# Redesigning a minibinder for a cyclophilin-like domain

Our target is a cyclophilin TM1367-like domain-containing protein from Nitrososphaerota.

Target sequence: MANSGSFATSGVIFVSSGLDKYQNSLKTLYNLIIFKLNLSTNSVSRKQLILDIGGKVKLNCDLKRHLSPRTVGVIMRSLPLEGNSHLLGKNIVYFETNVDAGIEKARSEFKTGDIAFLPSTGNICFFVGNVQSAKTMALIGKFHGDVAELKNVKSGDVLSLYEDIT

Starting binder sequence: SKEEALKFIEIAKKEFPEVKDALPDGPESMKQVAPHIYHLTYSDGAIARVLVNGKRMVLQIKDKDGKPMTVDAEVLN

Predicted structure:
């Protein structure tokens, strides 16, 4: 039984090549890194995402289409996304994107765990505390896990957002 | 890096016939659009976006007919 999380394909987990980081099939004395490759060909737009913080920590995210259908749709079609982390005040961690989604169901009140999109600059914002924002944003979902992982993000850390296809 | 992204694409083409059928030989263009993300265009209109960030590799493809595919690589050790 394959636990690879592959969609629409069989046997993928056992045809994975061993990569020494980035080198195909060549097992070298540098590192022996084993990868499981997964393929999804009929990607039902799964709204389960991974927020990858500095390549070290992953948080689960759920985008909720009913909150902002157009914005969630555009973001999902634009994945993967990433950018340099920024802090706004104490309670907002964000990165900039080139996503153009327009204004949708804008609000200004957000809670810890909220994910929102600011259409004017394409920011994807993660709220690590309660905020009454000066700018209105589209609520698009929630992130889960240890909030301190986002609060402690450092200048130069890269935030990456991509589908969880497991 | 560009080299890492291209290697991942070639591995994905080798492992999955669907990916091989979707992406022609060699991209026409390749542009870095984020610190770890590359955007590739192919002669038949296929598009690929590749994230390579050390421990995570994600390949998102739209073939010439607009059909989407996603490949990821997950570190097991």
């Amino acid at each position: 039984m394959a636990n690879s999380g592959s969609f629409a394909t069989s046997g993928v987990i056992f045809v994975s090549s061993g990569l020494d980081k980035y080198q195909n099939s060549l097992k070298t004395l540098y590192n022996l890194i084993i990868f499981k490759l997964n393929l999804s060909t009929n990607s039902v737009s799964r709204k389960q995402l991974i927020l990858d913080i500095g390549g070290k920590v992953k948080l689960n995210c759920d985008l909720k289409r009913h909150l902002s259908p157009r914005t969630v749709g555009v973001i999902m079609r634009s994945l993967p996304l990433e950018g340099n982390s920024h802090l706004l005040g104490k309670n907002i961690v964000y990165f900039e994107t080139n996503v153009d989604a327009g204004i949708e169901k804008a609000r200004s009140e957000f809670k810890t765990g909220d994910i929102a999109f600011l259409p004017s600059t394409g920011n994807i914002c993660f709220f690590v505390g309660n905020v009454q924002s000066a700018k209105t944003m589209a609520l698009i979902g929630k992130f889960h896990g240890d909030v301190a992982e986002l609060k402690n993000v450092k200048s130069g850390d890269v935030l990456s957002l991509y589908e969880d296809i497991t | 890096s560009k080299e890492e992204a291209l290697k991942f694409i070639e591995i994905a083409k080798k492992e999955f016939p669907e990916v091989k059928d979707a992406l022609p030989d060699g991209p026409e263009s390749m542009k870095q659009v984020a610190p770890h993300i590359y955007h590739l265009t192919y002669s038949d209109g296929a598009i690929a976006r590749v994230l390579v960030n050390g421990k995570r590799m994600v390949l998102q493809i739209k073939d010439k007919d607009g059909k989407p595919m996603t490949v990821d690589a997950e570190v097991l050790n």

Every structure and every verdict on binding that follows is a prediction from a modeled interface, not a measurement.

## 1. K14R+R56E

We begin with K14R+R56E, which our calculations indicate strongly disfavors complex formation. In the starting binder, our first reference, K14 in helix 1 has no lasting target contact, while R56 in strand 4 rests against target Y162, near the like charge of target K58. Glutamate might seem a better neighbor for that lysine, but the mutant cannot be placed reliably, so we have no new contacts to explain the loss.

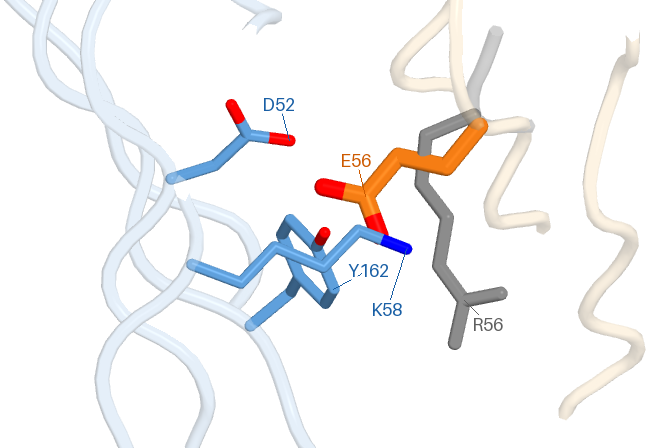
R56E laid onto the earlier pose, with the old side chain gray, the new one orange, and target D52, K58 and Y162 blue. The close-ups each come from a single predicted structure, whose polar contacts are dashed; a bond that most other predictions lack is treated as absent in the text.

## 2. V71A+D72Y

After V71A+D72Y, both in strand 5, the binder is predicted to hold the target much more tightly than the reference does. The backbone hydrogen bond at binder position 72 moves from target N38 to K36, and the tyrosine lies against target Y162 as well as I165. Position 71 only grazes the target, before and after. As the pose shifts, binder R56 reaches target D52 and G55. Aromatic packing may help, or the smaller alanine may let the strand settle; we cannot separate the two. This mutant becomes the reference.

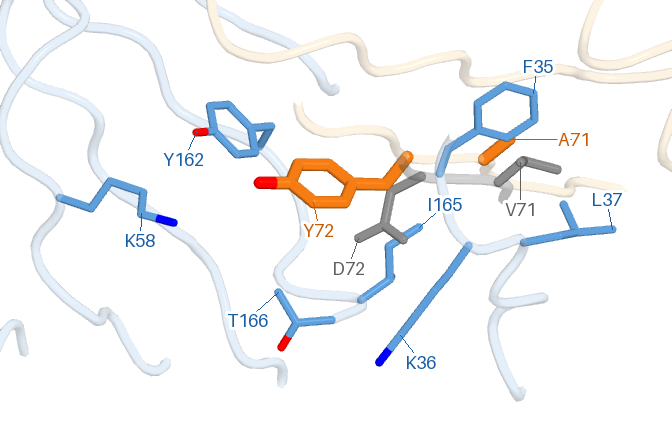
V71A+D72Y with target K36, L37, Y162 and I165.

## 3. N53S+R56Q

Once N53S+R56Q is made, the modeled interaction is severely undermined. Binder N53, in a loop, hydrogen bonds to target D52, and binder R56 forms a salt bridge with the same aspartate. Serine loses contact, while glutamine bonds to target K58 instead. Giving up both links to the aspartate is a plausible cause, and we keep the reference.

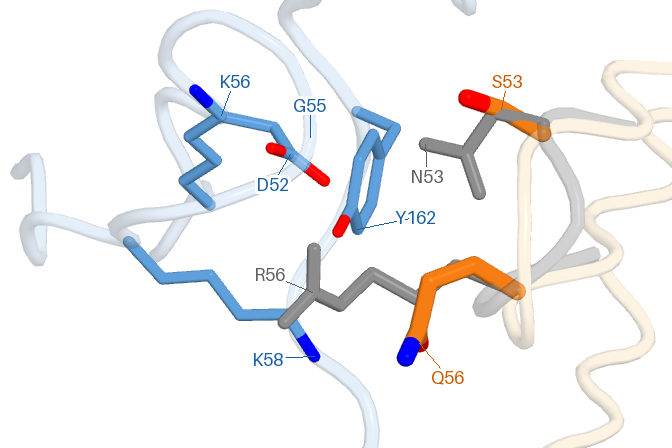
N53S+R56Q with target D52, G55 and K58.

## 4. K55I+R56K

For K55I+R56K, predicted affinity falls far below the reference. Binder loop position 55 just brushes target G55 either way. Lysine at 56 keeps the positive charge but loses the bonds to target D52 and G55, lying against target K58 and Y162. Charge alone may not substitute for arginine's branched, hydrogen-bonding tip, although the isoleucine could also contribute.

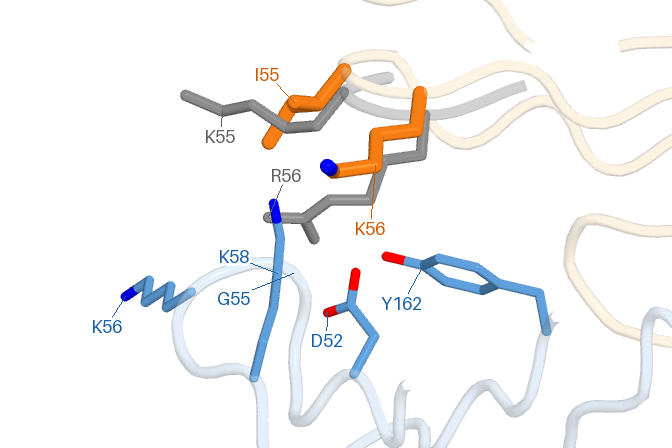
K55I+R56K with target D52, G55, K58 and Y162.

## 5. I11V

Our calculations indicate that I11V is roughly neutral toward complex formation. Binder I11, in helix 1, touches target F35. Valine keeps that contact and adds target L26, so a slightly smaller hydrophobic side chain seems to serve about as well. With no clear gain, we keep isoleucine.

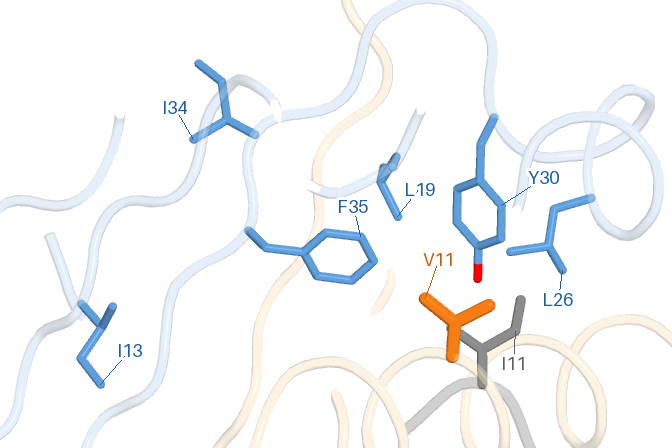
I11V with target L26 and F35.

## 6. E10L+Q60P

After E10L+Q60P, we expect the binder to hold on far more loosely than the reference. Binder E10, in helix 1, has no regular partner, whereas Q60, in strand 4, hydrogen bonds to the backbone of target L79. The mutant yields no trustworthy pose. Proline cannot donate that bond and tends to disrupt strands, which makes it the likelier suspect.

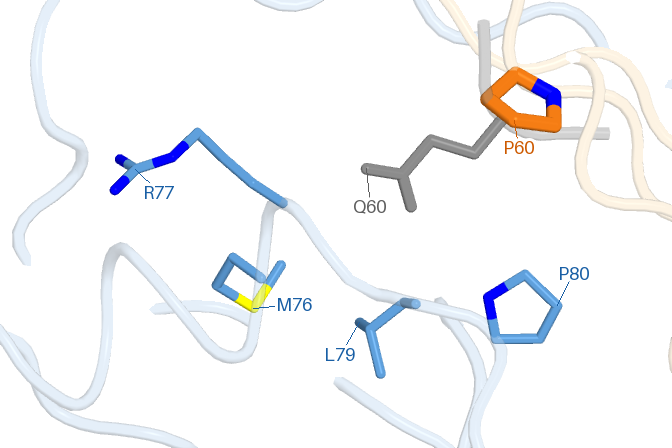
Q60P with target M76, R77, L79 and P80.

## 7. E10Y+I11H

With E10Y+I11H in helix 1, the predicted interaction is undermined. Binder position 10 still makes no lasting contact, and histidine at 11 only skims target F35, where isoleucine packed. Since valine is tolerated here, polarity or shape may be the trouble, though the tyrosine's effect is not separated out.

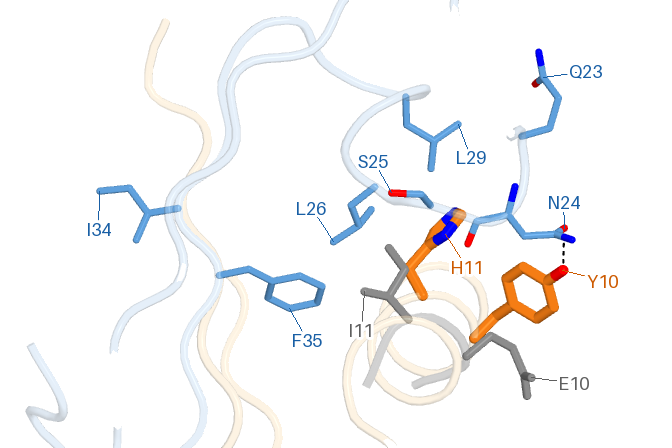
E10Y+I11H with target L26, L29 and F35.

## 8. Q60K

For Q60K, computed affinity rises relative to the reference. Glutamine bonded to the backbone of target L79; lysine bonds to the backbone of target M76 and forms a salt bridge with target E163. Here we can credit a single replacement, probably because its long, positive side chain reaches both a carbonyl and a carboxylate. Q60K joins V71A+D72Y in the reference.

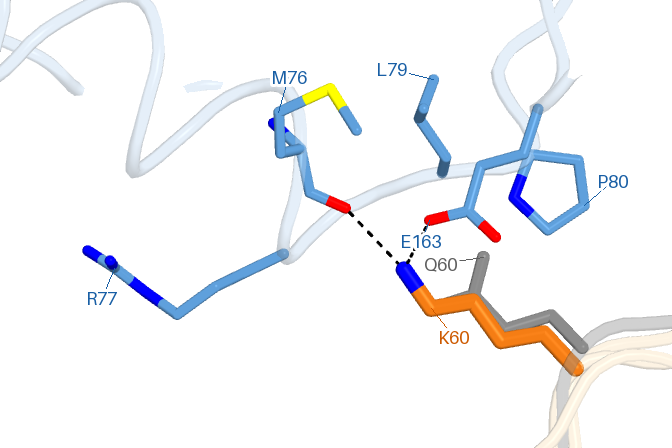
Q60K with target M76, L79 and E163.

## 9. L51Q+K55I

By our calculations, L51Q+K55I strongly disfavors the complex. Glutamine in strand 3 keeps leucine's contact with target P80 and adds hydrogen bonds to target E82 and S160, while the isoleucine sits more snugly against target G55. But the pose shifts, and binder R56 loses its bond to that glycine. Extra hydrogen bonds need not pay: a polar group must shed water to make them, and leucine may simply suit the proline ring better.

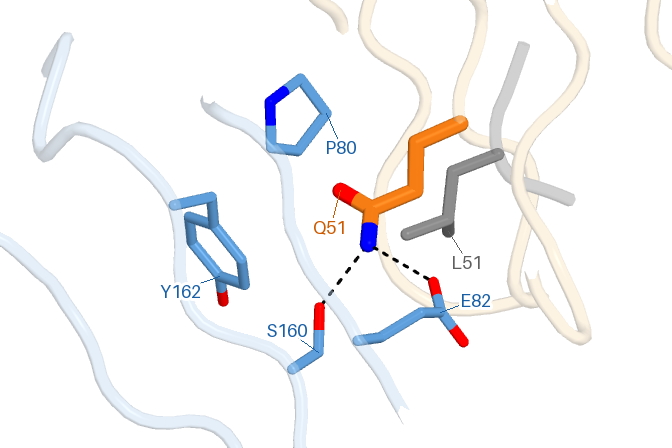
L51Q with target P80, E82, S160 and Y162.

## 10. A73I+E74T

After A73I+E74T in strand 5, the modeled grip is much looser than that of the reference. Isoleucine touches target F35, as alanine did. Threonine, however, loses both glutamate's backbone pairing with target I34 and its salt bridge to target K58. Binder R56 also parts from target D52, so the cost may be spread over several polar links.

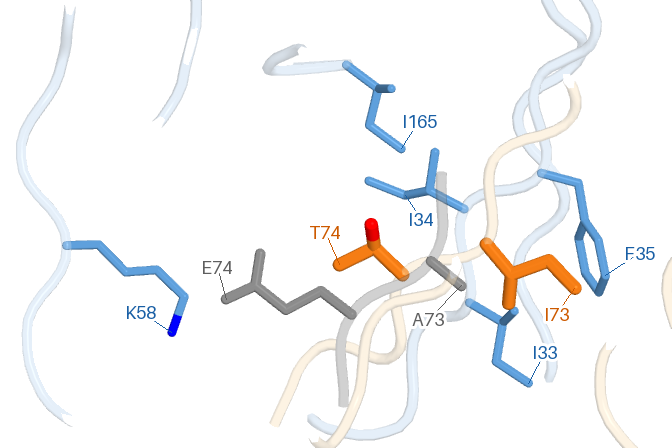
A73I+E74T with target I34, F35 and K58.

## 11. H36Q+A73Q

Once H36Q+A73Q is made, the predicted interaction is greatly weakened. At binder loop position 36, glutamine keeps histidine's hydrogen bonds to target E82 but loses contact with target V158. At 73, glutamine lies against target I33 as well as F35. An amide between hydrophobic side chains may be costly, but these modest changes do not fully explain so large a drop.

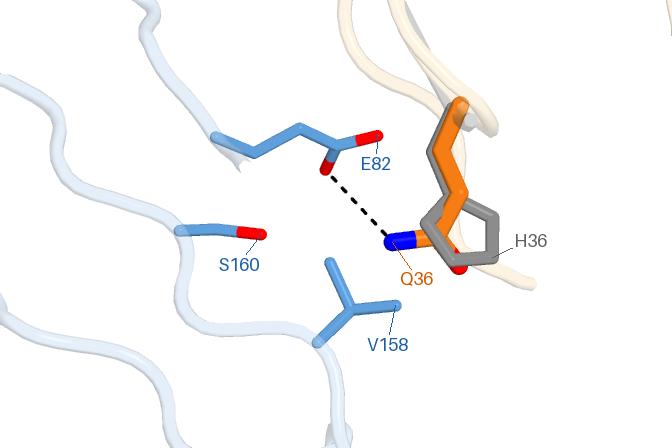
H36Q with target E82, V158 and S160.

## 12. R56K+V58I

For R56K+V58I in strand 4, expected affinity falls sharply. Isoleucine meets target Y162 just as valine did. Lysine also settles on that ring, abandoning arginine's bonds to target D52 and G55. In the shifted pose, binder K60 and T70 both lose their links to target E163, so the damage may extend well beyond the replaced residues.

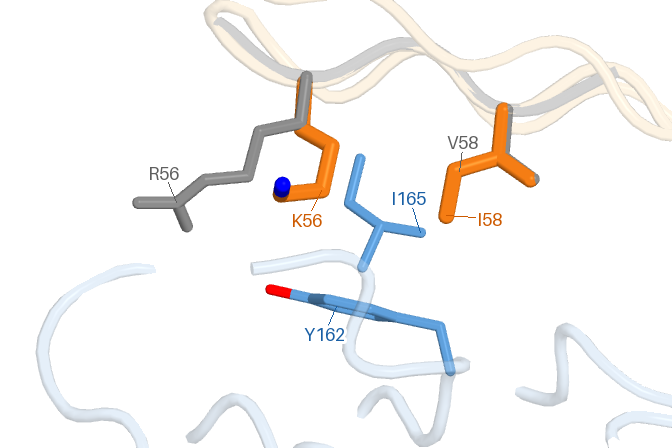
R56K+V58I with target Y162 and I165, the old binder laid onto the new pose.

## 13. R49I+E74W

Our calculations indicate that R49I+E74W heavily disfavors complex formation. Binder position 49, in strand 3, touches target P80 with either side chain. Tryptophan at 74 leans on target K36, without glutamate's backbone bond to target I34 or salt bridge to target K58. Binder R56 again lets go of target D52. Added bulk seems a poor exchange for these polar contacts.

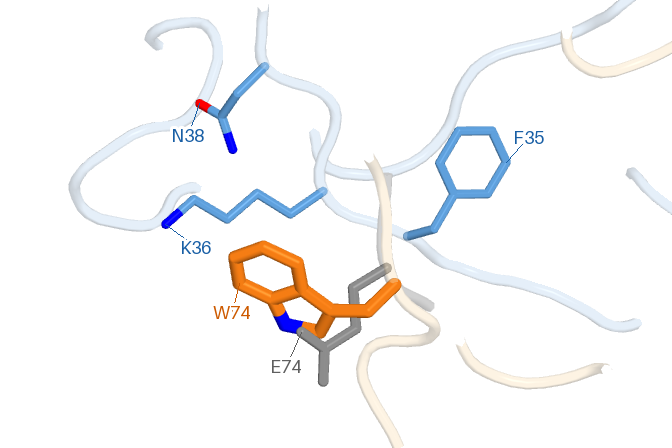
E74W with target F35, K36 and N38, the old binder laid onto the new pose.

## 14. E74Y+V75M

After E74Y+V75M, the binder is predicted to hold on far more loosely than the reference. Tyrosine preserves the backbone bond to target I34, and methionine, in the following loop, makes fuller contact with target I33 than valine did. Yet the salt bridge to target K58 is gone, and the pose shifts, costing contacts with target P80, V158 and D52. Keeping the backbone bond is apparently not enough.

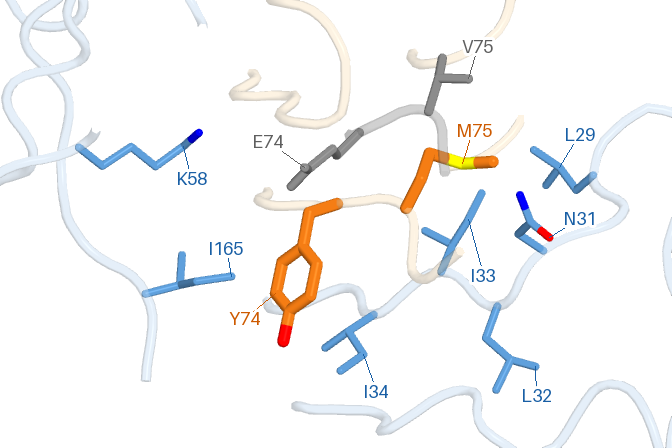
E74Y+V75M with target I33, I34 and K58.

## 15. H36R+Y72D

With H36R+Y72D in place, the computed interaction is undermined. Arginine at binder position 36 gains a salt bridge with target E82 and a hydrogen bond to target S160. The restored aspartate at 72 pairs with target N38 again, giving up tyrosine's contacts with target K36, K58 and Y162. With gains and losses arriving together, we cannot assign the decline to either replacement.

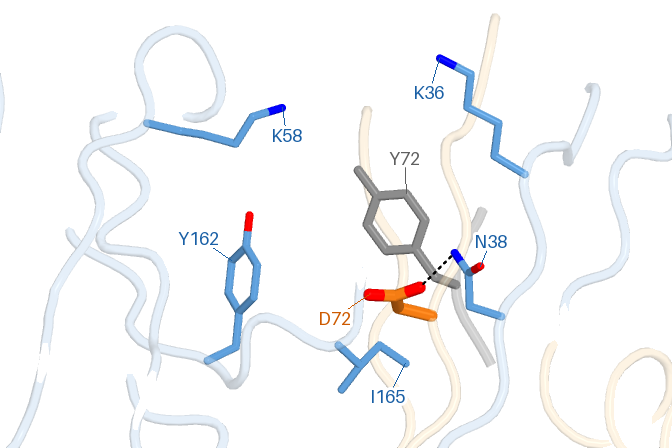
Y72D with target K36, N38, K58 and Y162.

## 16. H36F+R56K

For H36F+R56K, predicted affinity drops steeply from the reference. No dependable pose emerges, so we can only reason from the old contacts. Phenylalanine cannot make histidine's side-chain hydrogen bond to target E82, and lysine at binder position 56 has already failed to keep arginine's links to target D52 and G55. Either could matter.

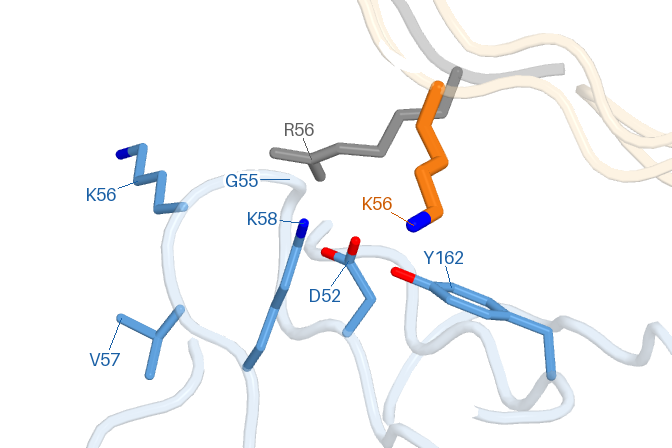
R56K with target D52, G55, K58 and Y162.

## 17. P35K+Y72D

Our calculations indicate that P35K+Y72D favors complex formation. At binder loop position 35, proline rested on target E82 and V158; lysine instead bonds to that glutamate through its backbone. Binder D72 returns to target N38, binder R49 gains a bond to the backbone of target P80, and binder R56 loses its salt bridge to target D52.

Notice that Y72D loses alongside H36R and wins alongside P35K, so its partner matters. Removing proline frees a backbone NH, which may count for more than lysine's charge, though neither replacement is tested alone. We carry both into the reference.

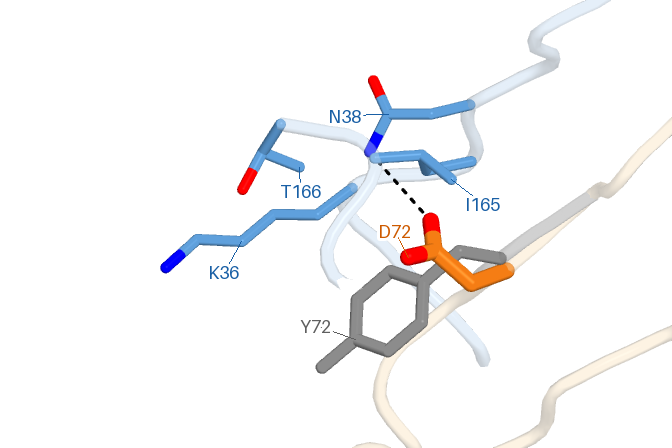
Y72D with target K36, N38 and I165, the old binder laid onto the new pose.

## 18. F8I+R49Q

After F8I+R49Q, the predicted hold on the target is much looser than in the reference. Binder F8, in helix 1, lies against target L37, a contact isoleucine loses. Glutamine at 49 gives up arginine's packing and hydrogen bond at target P80 and merely grazes target Y162, E163 and I165. The binder adopts a different pose, perhaps because two separate supports go at once. We keep neither replacement.

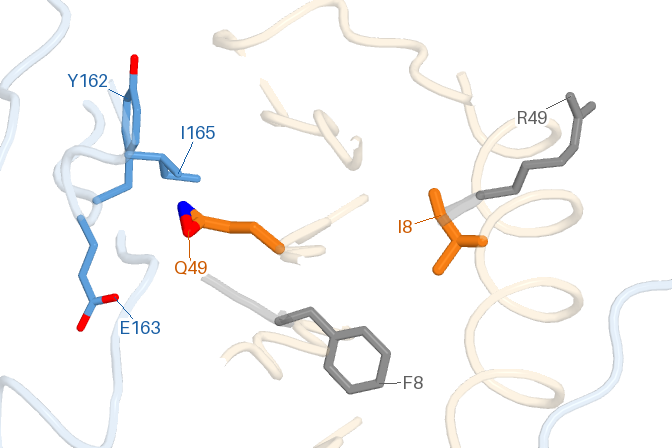
F8I+R49Q with target Y162, E163 and I165, the old binder laid onto the new pose.

## What this target wants from a binder

Our best design is mutant 17, which differs from the start by P35K+Q60K+V71A, with position 72 back to aspartate. Its interface is modeled with confidence, and it is predicted to bind far better than the starting binder.

Final sequence: SKEEALKFIEIAKKEFPEVKDALPDGPESMKQVAKHIYHLTYSDGAIARVLVNGKRMVLKIKDKDGKPMTADAEVLN

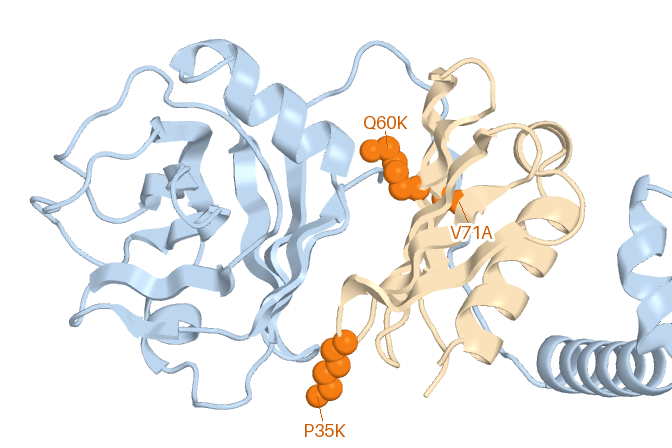
The final complex, with the target pale blue, the binder pale orange, and the side chains changed by P35K+Q60K+V71A as orange spheres.

The predictions favor a binder that lays a strand along the target's stretch from I33 to S40. Binder T70, D72, E74 and L76 pair backbone to backbone with target S40, N38, F35 and I33, respectively. Small alanines sit at binder positions 71 and 73, while 72 can be aspartate or tyrosine, depending on context. Hydrophobic side chains flank this pairing: binder F8 and F16 cover target L37, and position 11 takes isoleucine or valine.

Around target P80 and Y162, the favored design uses aliphatic side chains at binder I37, L51 and V58, with arginines at 49 and 56. Target E82 receives hydrogen bonds from the binder's backbone at 35 and 36 and from the histidine at 36. The clearest single preference is lysine at binder position 60, within reach of target E163.

The predictions argue against replacing binder R56 or E74. Every mutant that does so fares much worse, although their salt bridges are absent from the final design and so may not be the whole reason. They also discourage proline at binder position 60, polar residues at 11, 51 or 73, and giving up binder F8, H36 or R49. Each of these warnings comes from paired replacements, so the blame on any one position remains an inference.